Client: The target is a DUF86 domain-containing protein from Coriobacteriia, with the sequence: MNEKEADAIAQIAMYCEKIKRAQEKFFPTKDLFNEEALYRDGCAFYVQQIGEHVNDLSEGFIAAHAEIPWHQIRGFRNVIAHAYGNVDAEILWETITEDIPRLAEFCIHLQDERL

The starting antibody Fv, numbered sequentially along each chain, is: VH: EVQLVQSGAEVKKPGASVKVSCKASGYTFTRYDMYWVRQAPGQGLEWIGEIRPSSGYTNFNEKFKSRATLTVDTSTSTAYLELSSLRSEDTAVYYCARSWLLDYWGQGTLVTVSS VL: DIQMTQSPSSLSASVGDRVTITCKASQNYNDNVAWFQQKPGKAPKGLIYSASYLQSGVPSRFSGSGSGTDFTLTISSLQPEDFATYYCQQNYLYILTFGQGTKVEIK

Folding the sequences together gives this model.
């Protein structure tokens, strides 16, 4: 993992942590997520930032780590762009509950291996 | 070596159900999503759905959502596809494939539905 | 509505020919396009991922290109083992879609 990729992983890990803190603050239920715009829009911004930093990962890195659904994480940026002001809450909820925890664990593991 | 070994061919009558197994080896089963794809004779590839073994989360092609069930047994590293209310057009080879990359495929299971 | 449209649906070619297969996405899906080869009676085999990246062990005569909505698989010099059906595929927003396939035949 080169230095550019290591920085991207660190940024992704930081935004995963911000999503985790949002989940803890709002006591994560799907109903509250659908009703609370601050919660939903904050998570949408964090997932968008994660998607931007995935662009700094090489495609070789992406293919070598197919346990992470990079295509979904990267693609979510487009959904947010299309639905600006009207985030697709169902897709976002699935991302933050099913994909982000796995991504967070992955990033922590890679950072520990580097050290 | 990653391997996906599927159950043997099945012959079914219309209205019956079929359950196809896919036993994984050579990797950590719970770290990778499993995809199911079918191919009718002389036709193209058609995605059925996916399952995340670590959580049981499933996602389906809308065409199959009402009739398809995806499950896993993590103790045996085995994924299952069950398709109910079979029709003659469900005659196909059914494949399992690993991850969003579809980087490893099972050998396929021919399911024949004949009246 | 997510669609991947391949052309041509079939083609005839000779060993040594340059073969080009196209795949058109119904909208821009972030270049998350893959290409697969399938021989009769066999499971598909991955060739290209992320539009242009060669899978490990795939001969260098295979290449992928394109972005946005237009994607191309090229075989620079067709070999006897390359007569097969080729599929493009995308995975966008939890929906996986294959093109209808392109059969590459001798002559």

Consultant: All structures and binding changes here are computed predictions for each variant, not measurements.

Client: Would you expect H:W100L/H:D103L/L:Y94H to help the binder engage the target?

Consultant: No, it should hinder engagement severely. Among the target's residues, which I leave unprefixed, H:Trp100 in CDR-H3 rests against Ile62, Ala66, Pro69 and His71 and hydrogen-bonds to the backbone of Ala66 and Ile68. L:Tyr94 in CDR-L3 hydrogen-bonds to Thr95 and Asp99, while H:Asp103 only grazes Ala66. The variant has no reliable placement, but shrinking both aromatics plausibly removes important anchors.

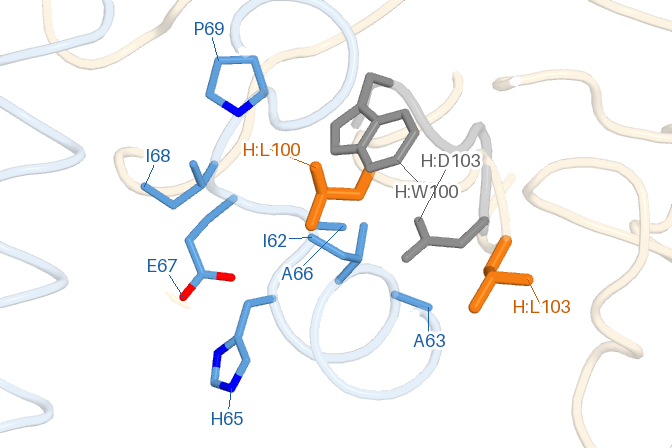
H:W100L/H:D103L overlaid on the earlier pose near Ile62, Ala66 and Pro69, with old side chains gray, new ones orange and target residues blue. In every panel, a dashed line is a polar contact in that particular model; the description keeps to bonds found in a majority of the models.

Client: Does H:Y57W/L:S50K/L:Y94W retain less affinity than the current lead?

Consultant: Yes, it is predicted to retain far less. All three original residues form hydrogen bonds: H:Tyr57 to Glu94, L:Ser50 to Glu59, and L:Tyr94 to Thr95 and Asp99. Each mutation trades a hydroxyl for something bulkier, which may fit poorly, though the new contacts are uncertain.

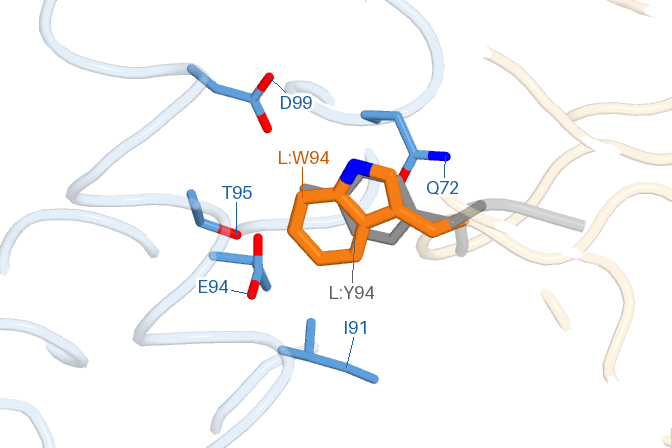
L:Y94W beside target Gln72, Ile91, Glu94, Thr95 and Asp99.

Client: Tell me whether H:Y32L/H:D33K loses or gains affinity.

Consultant: It loses heavily in the prediction, with no dependable binding geometry. In CDR-H1, H:Tyr32 lies against Ala66 and Glu67, and H:Asp33 forms a salt bridge with Arg102. Lysine would turn that attraction into repulsion, a likely cause, although the two mutations aren't separated.

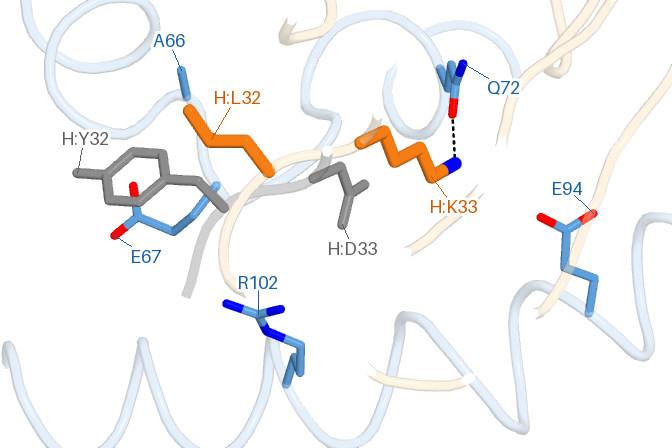
H:Y32L/H:D33K with target Ala66, Glu67 and Arg102.

Client: Should H:Y32D/L:Y94N help engagement?

Consultant: No, it should hinder it greatly, and the model cannot settle on a complex. Aspartate would put a negative charge near Glu67. Asparagine is probably too short to replace L:Tyr94, whose ring contacts Gln72, Ile91 and Glu94 as its hydroxyl makes hydrogen bonds.

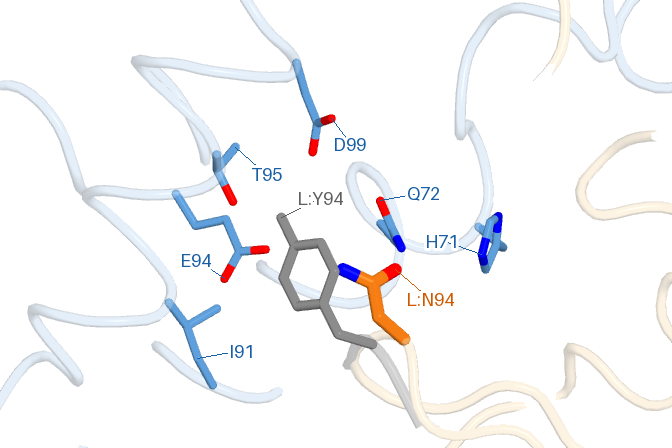
L:Y94N overlaid on the earlier pose near Gln72, Ile91, Thr95 and Asp99.

Client: Does H:R31N/H:S54D/H:Y57D hold less affinity than the current lead?

Consultant: Yes, far less is expected. H:Arg31 only brushes Glu67 and Arg102, while in CDR-H2, H:Ser54 hydrogen-bonds to Arg102 and H:Tyr57 leans on Glu94 and Glu98. Without a trustworthy structure I can only infer, but an aspartate facing those glutamates should be repelled.

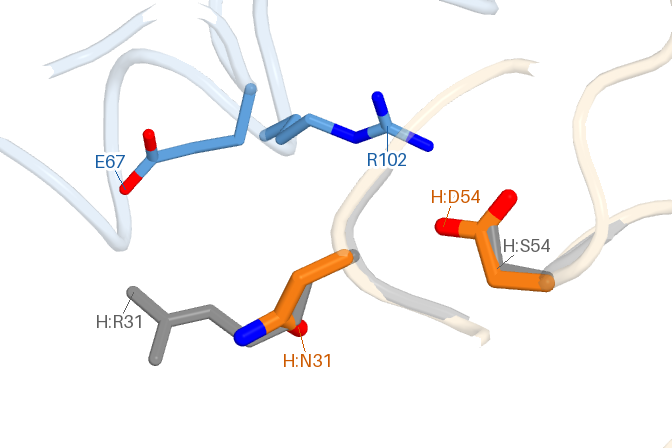
H:R31N/H:S54D overlaid on the earlier pose near Glu67 and Arg102.

Client: Is H:S99M a loss or a gain?

Consultant: It is a large predicted loss from a single mutation. H:Ser99 sits against Ala66, right next to H:Trp100. The variant's placement is unresolved, but this spot probably has room only for a small side chain.

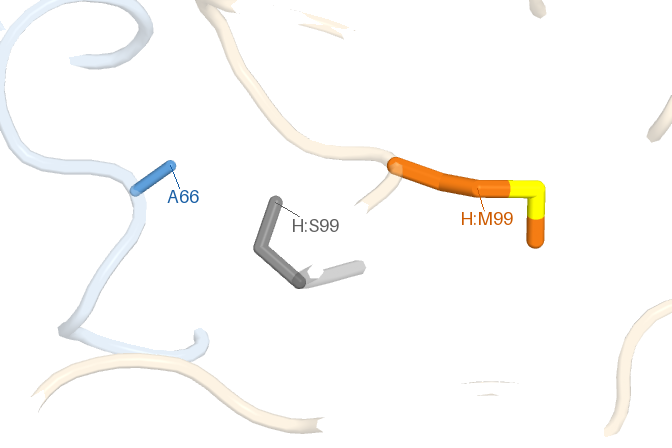
H:S99M overlaid on the earlier pose beside Ala66.

Client: Would you expect H:Y32L/H:R52N/H:S99Q to help?

Consultant: No, it should hurt badly, and no credible complex emerges. H:Arg52 in CDR-H2 lies close to the like-charged Arg102, but it makes a salt bridge with Asp99 and a hydrogen bond to Glu98's backbone. Asparagine lacks that reach and charge. Glutamine also enlarges H:Ser99, and H:Tyr32 loses its ring, so the blame may be shared.

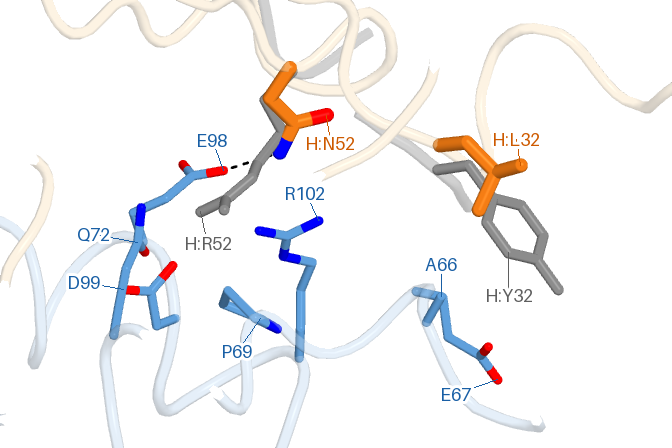
H:R52N/H:Y32L with target Ala66, Glu67, Glu98, Asp99 and Arg102.

Client: Does H:Y32R/H:S54Q/L:Y92N retain less affinity?

Consultant: Yes, much less by prediction, with its position on the target left uncertain. Arginine might seem to suit Glu67, and L:Tyr92 only skims Gly75 and Val79. Glutamine may disrupt H:Ser54's hydrogen bond to Arg102, but the contacts don't single out a cause.

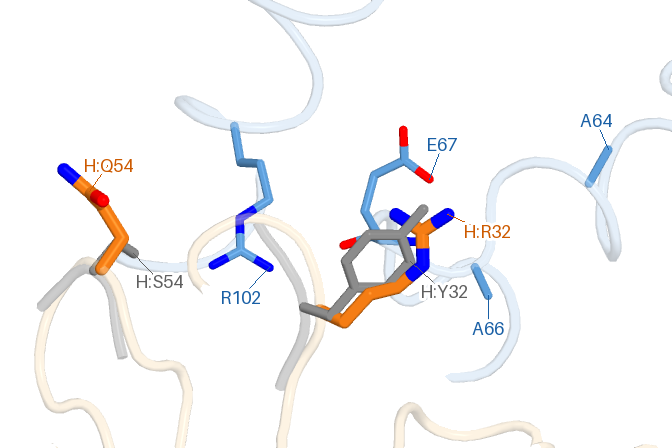
H:Y32R/H:S54Q overlaid on the earlier pose near Ala66, Glu67 and Arg102.

Client: Does L:Y53N lose or gain affinity?

Consultant: Neither, as modelled, so the current lead stays. Asparagine in CDR-L2 rests against Glu59 as the tyrosine does, and L:Leu93 picks up a backbone hydrogen bond to Gln72. The ring seems dispensable here.

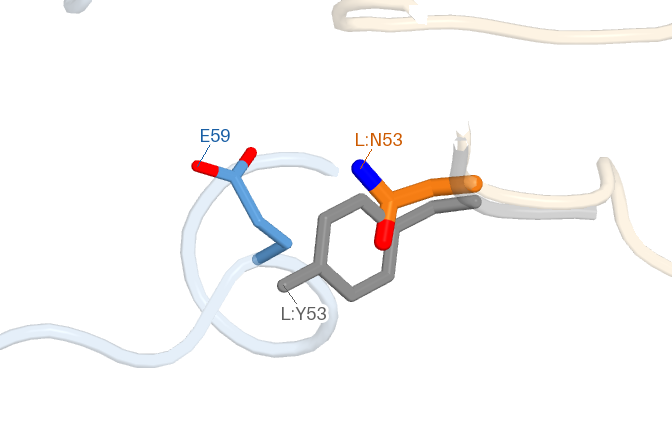
L:Y53N beside target Glu59.

Client: Should H:R52Y/H:S99F help the binder engage?

Consultant: No, it should hinder engagement, and the new contacts can't be read reliably. Tyrosine cannot reproduce H:Arg52's salt bridge with Asp99, and phenylalanine presumably crowds the space beside Ala66.

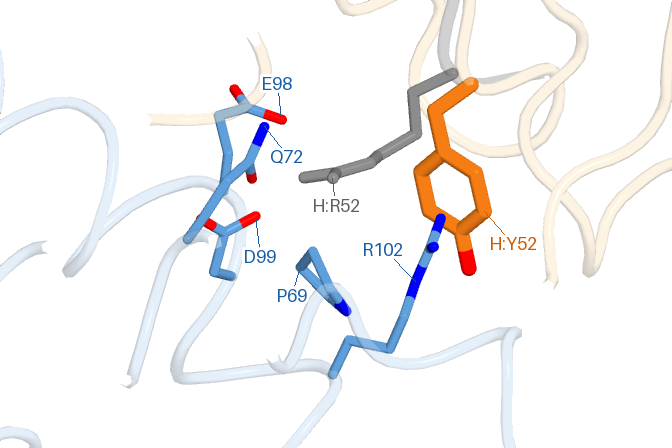
H:R52Y overlaid on the earlier pose near Glu98, Asp99 and Arg102.

Client: Does L:Y53L/L:Y94L keep less affinity than the current lead?

Consultant: Yes, it is computed to keep far less, and its binding mode is unclear. L:Tyr53, next to Glu59, tolerates asparagine, so I suspect the other mutation more. Leucine offers hydrophobic surface but cannot make L:Tyr94's hydrogen bonds to Thr95 and Asp99.

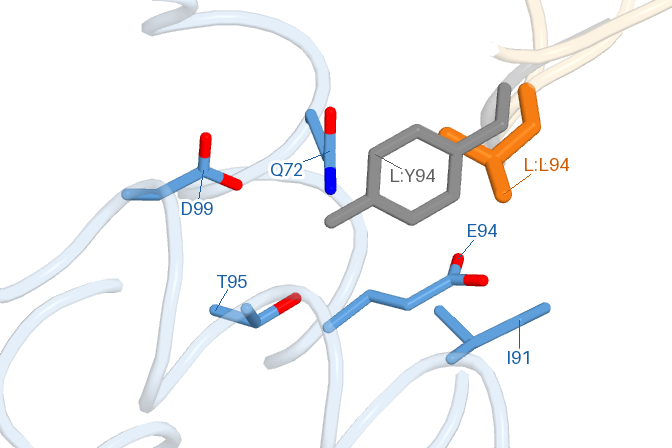
L:Y94L with target Gln72, Ile91, Thr95 and Asp99.

Client: Tell me whether H:Y57R/L:N30Y loses or gains.

Consultant: It gains predicted affinity and becomes the current lead. H:Arg57 still lies along Glu94 and Glu98, but replaces the hydrogen bond to Glu94 with a salt bridge, suiting this acidic patch. In CDR-L1, L:Tyr30 trades a hydrogen bond to Asn78 for packing against Asn78 and His82. Hydrogen bonds also appear from H:Thr30 to Arg102, H:Asn59 to Glu94 and L:Tyr92 to Gly75's backbone. Either mutation could be responsible.

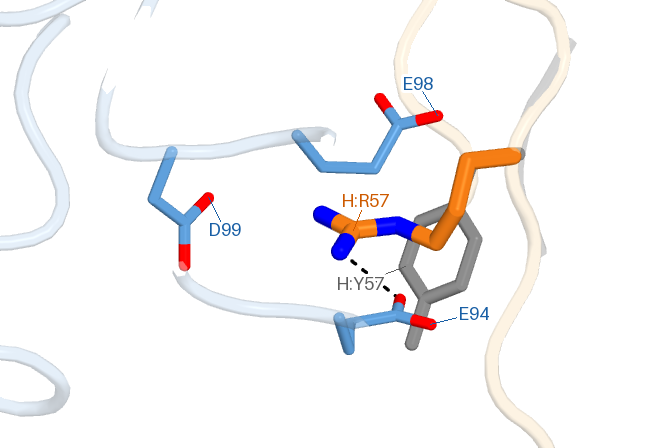
H:Y57R with target Glu94, Glu98 and Asp99.

Client: Would you expect L:L93F/L:Y94S to help?

Consultant: No, it should hinder engagement. Phenylalanine keeps L:Leu93's contacts with Gly75, Phe76 and Val79 but loses Ile91 and a backbone hydrogen bond to Gln72. Serine bonds to Gln72 yet gives up L:Tyr94's links to Ile91, Glu94, Thr95 and Asp99, so a hydroxyl apparently needs the ring's reach. The step's losses extend to a salt bridge between H:Arg52 and Glu98.

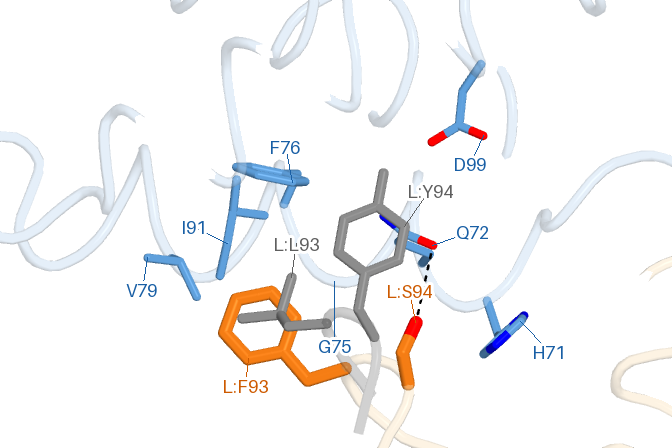
L:L93F/L:Y94S with target Gln72, Phe76, Val79, Ile91 and Asp99.

Client: Does L:N91F retain less affinity?

Consultant: No, it is predicted to hold more, and it is carried forward. This CDR-L3 position loses its hydrogen bond to His71 but stays against that residue, probably with better ring packing. Nearby, L:Tyr29 now meets Gly75, L:Tyr30 meets Arg74, and L:Asn32 bonds to His71's backbone. The gain comes despite losing the hydrogen bonds from H:Thr30 and L:Tyr92.

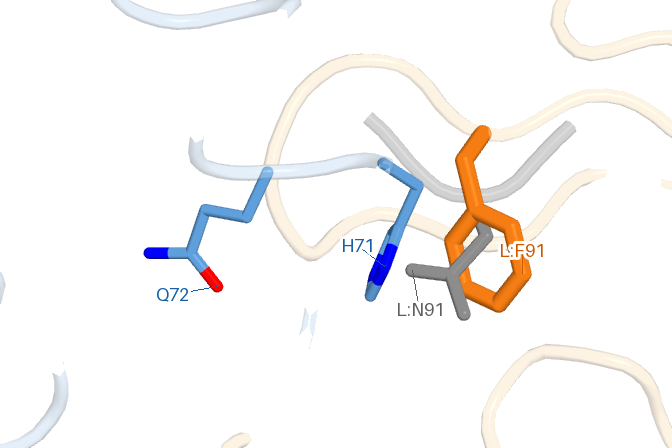
L:N91F beside target His71 and Gln72.

Client: Is L:S50M/L:Y53N a loss or a gain?

Consultant: It is a predicted loss. Methionine in CDR-L2 adds contact with Ile62 but gives up L:Ser50's hydrogen bond to Glu59, although L:Asn53 forms one of its own. Since L:Y53N alone is neutral in the starting design, losing the small polar serine is the likelier cause.

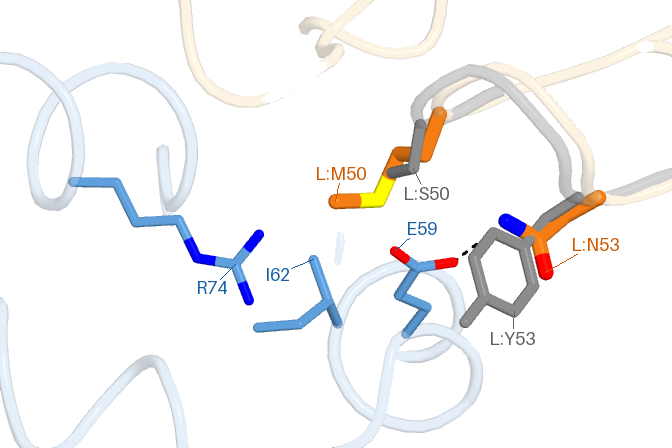
L:S50M/L:Y53N with target Glu59, Ile62 and Arg74.

Client: Should H:S54T/H:S99F/H:L101I help engagement?

Consultant: No, it should hinder it severely, leaving no convincing complex. Threonine and isoleucine add branching near the backbone, where H:Ser54 bonds to Arg102 and H:Leu101 contacts Ala63 and Ala66. H:Ser99 only grazes Ala66 in the current lead, yet a bulky replacement again accompanies a loss, which suggests limited room.

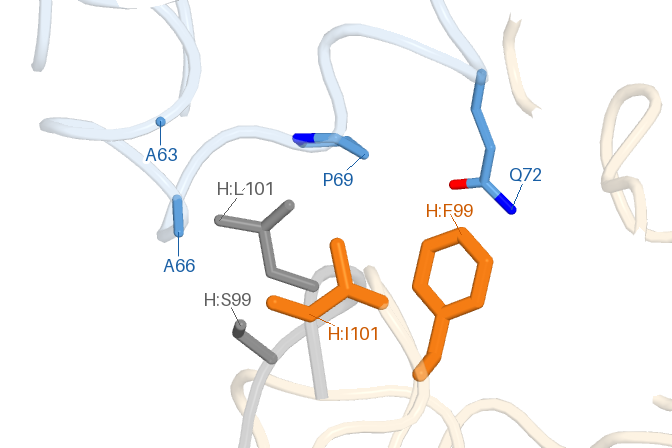
H:L101I/H:S99F overlaid with target Ala63, Ala66, Pro69 and Gln72.

Client: Does H:N59L/L:N32E hold less affinity than the current lead?

Consultant: No, more is expected, and it takes over as the current lead. In CDR-L1, L:Glu32 stays against His71 and loses the bond to its backbone, but turns a hydrogen bond with Arg74 into a salt bridge. L:Ser50 also bonds to Arg74, and L:Tyr94 gains contacts with Gln72 and Ile91. H:Leu59 in CDR-H2 forfeits its hydrogen bond to Glu94, so the charge pairing is the more plausible benefit, though it isn't isolated.

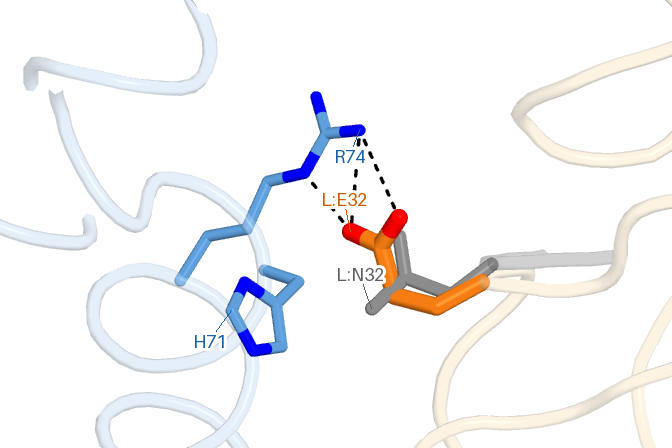
L:N32E with target His71 and Arg74.

Client: Does H:Y32V/H:S55G/L:Y29E lose or gain?

Consultant: It gains in the prediction, and all three mutations are kept. L:Glu29 touches Val79 and bonds through its backbone to Asn78, where the tyrosine has no lasting contact in the preceding lead. H:Val32 only grazes Glu67, and H:Gly55 drops the serine's hydrogen bond to Glu98. Elsewhere, H:Arg57 adds a salt bridge with Asp99 and L:Tyr30 bonds to Gln72, while H:Arg52 loses its salt bridge with Glu98. The interface may simply seat better, as no single mutation clearly explains it.

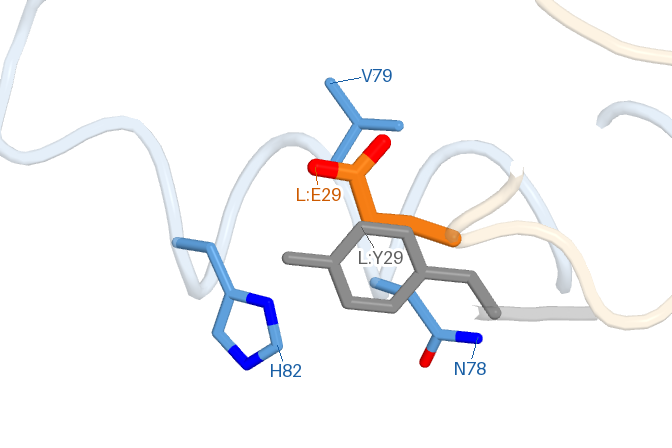
L:Y29E with target Asn78, Val79 and His82.

Client: Which design is best overall?

Consultant: It carries H:Y32V/H:S55G/H:Y57R/H:N59L/L:Y29E/L:N30Y/L:N32E/L:N91F and is predicted to bind far better than the start, with a confidently modelled interface. Its sequence is: VH: EVQLVQSGAEVKKPGASVKVSCKASGYTFTRVDMYWVRQAPGQGLEWIGEIRPSGGRTLFNEKFKSRATLTVDTSTSTAYLELSSLRSEDTAVYYCARSWLLDYWGQGTLVTVSS VL: DIQMTQSPSSLSASVGDRVTITCKASQNEYDEVAWFQQKPGKAPKGLIYSASYLQSGVPSRFSGSGSGTDFTLTISSLQPEDFATYYCQQFYLYILTFGQGTKVEIK

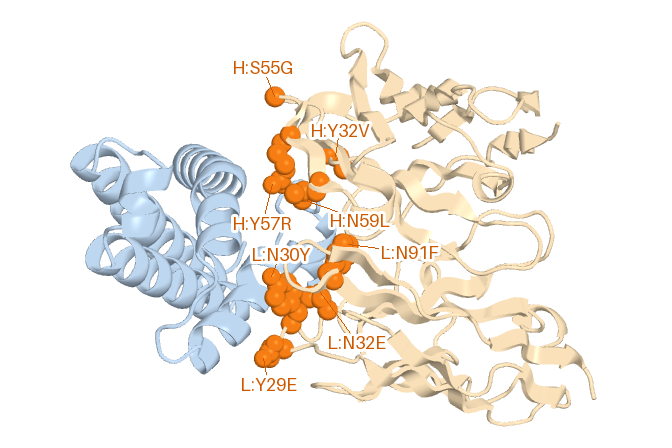
The final complex, with the target pale blue, the binder pale orange and side chains that differ from the start as orange spheres.

Client: What does this target want from a binder?

Consultant: The predictions favor matched charges: H:Arg52 and H:Arg57 toward the acidic stretch of Glu94, Glu98 and Asp99, H:Arg31 toward Glu67, H:Asp33 toward Arg102 and L:Glu32 toward Arg74.

They also favor aromatics on the target's helices and adjoining loop. H:Trp100 covers Ile62, Ala66, Trp70 and His71, L:Phe91 meets His71, and L:Tyr30 spans Gln72, Gly75, Phe76 and Val79, with the aliphatic L:Leu93 alongside. L:Tyr94 supplies both a ring and a hydroxyl, and every variant replacing it fares worse, though always with other mutations present. Small serines suit H:Ser54, L:Ser50 and H:Ser99, whereas the rings of H:Tyr32 and L:Tyr53 appear dispensable.

The predictions argue against bulk in place of H:Ser99 and, less directly, against a positive charge replacing H:Asp33, an acid facing Glu94 and Glu98, or giving up H:Arg52, H:Trp100 or L:Tyr94.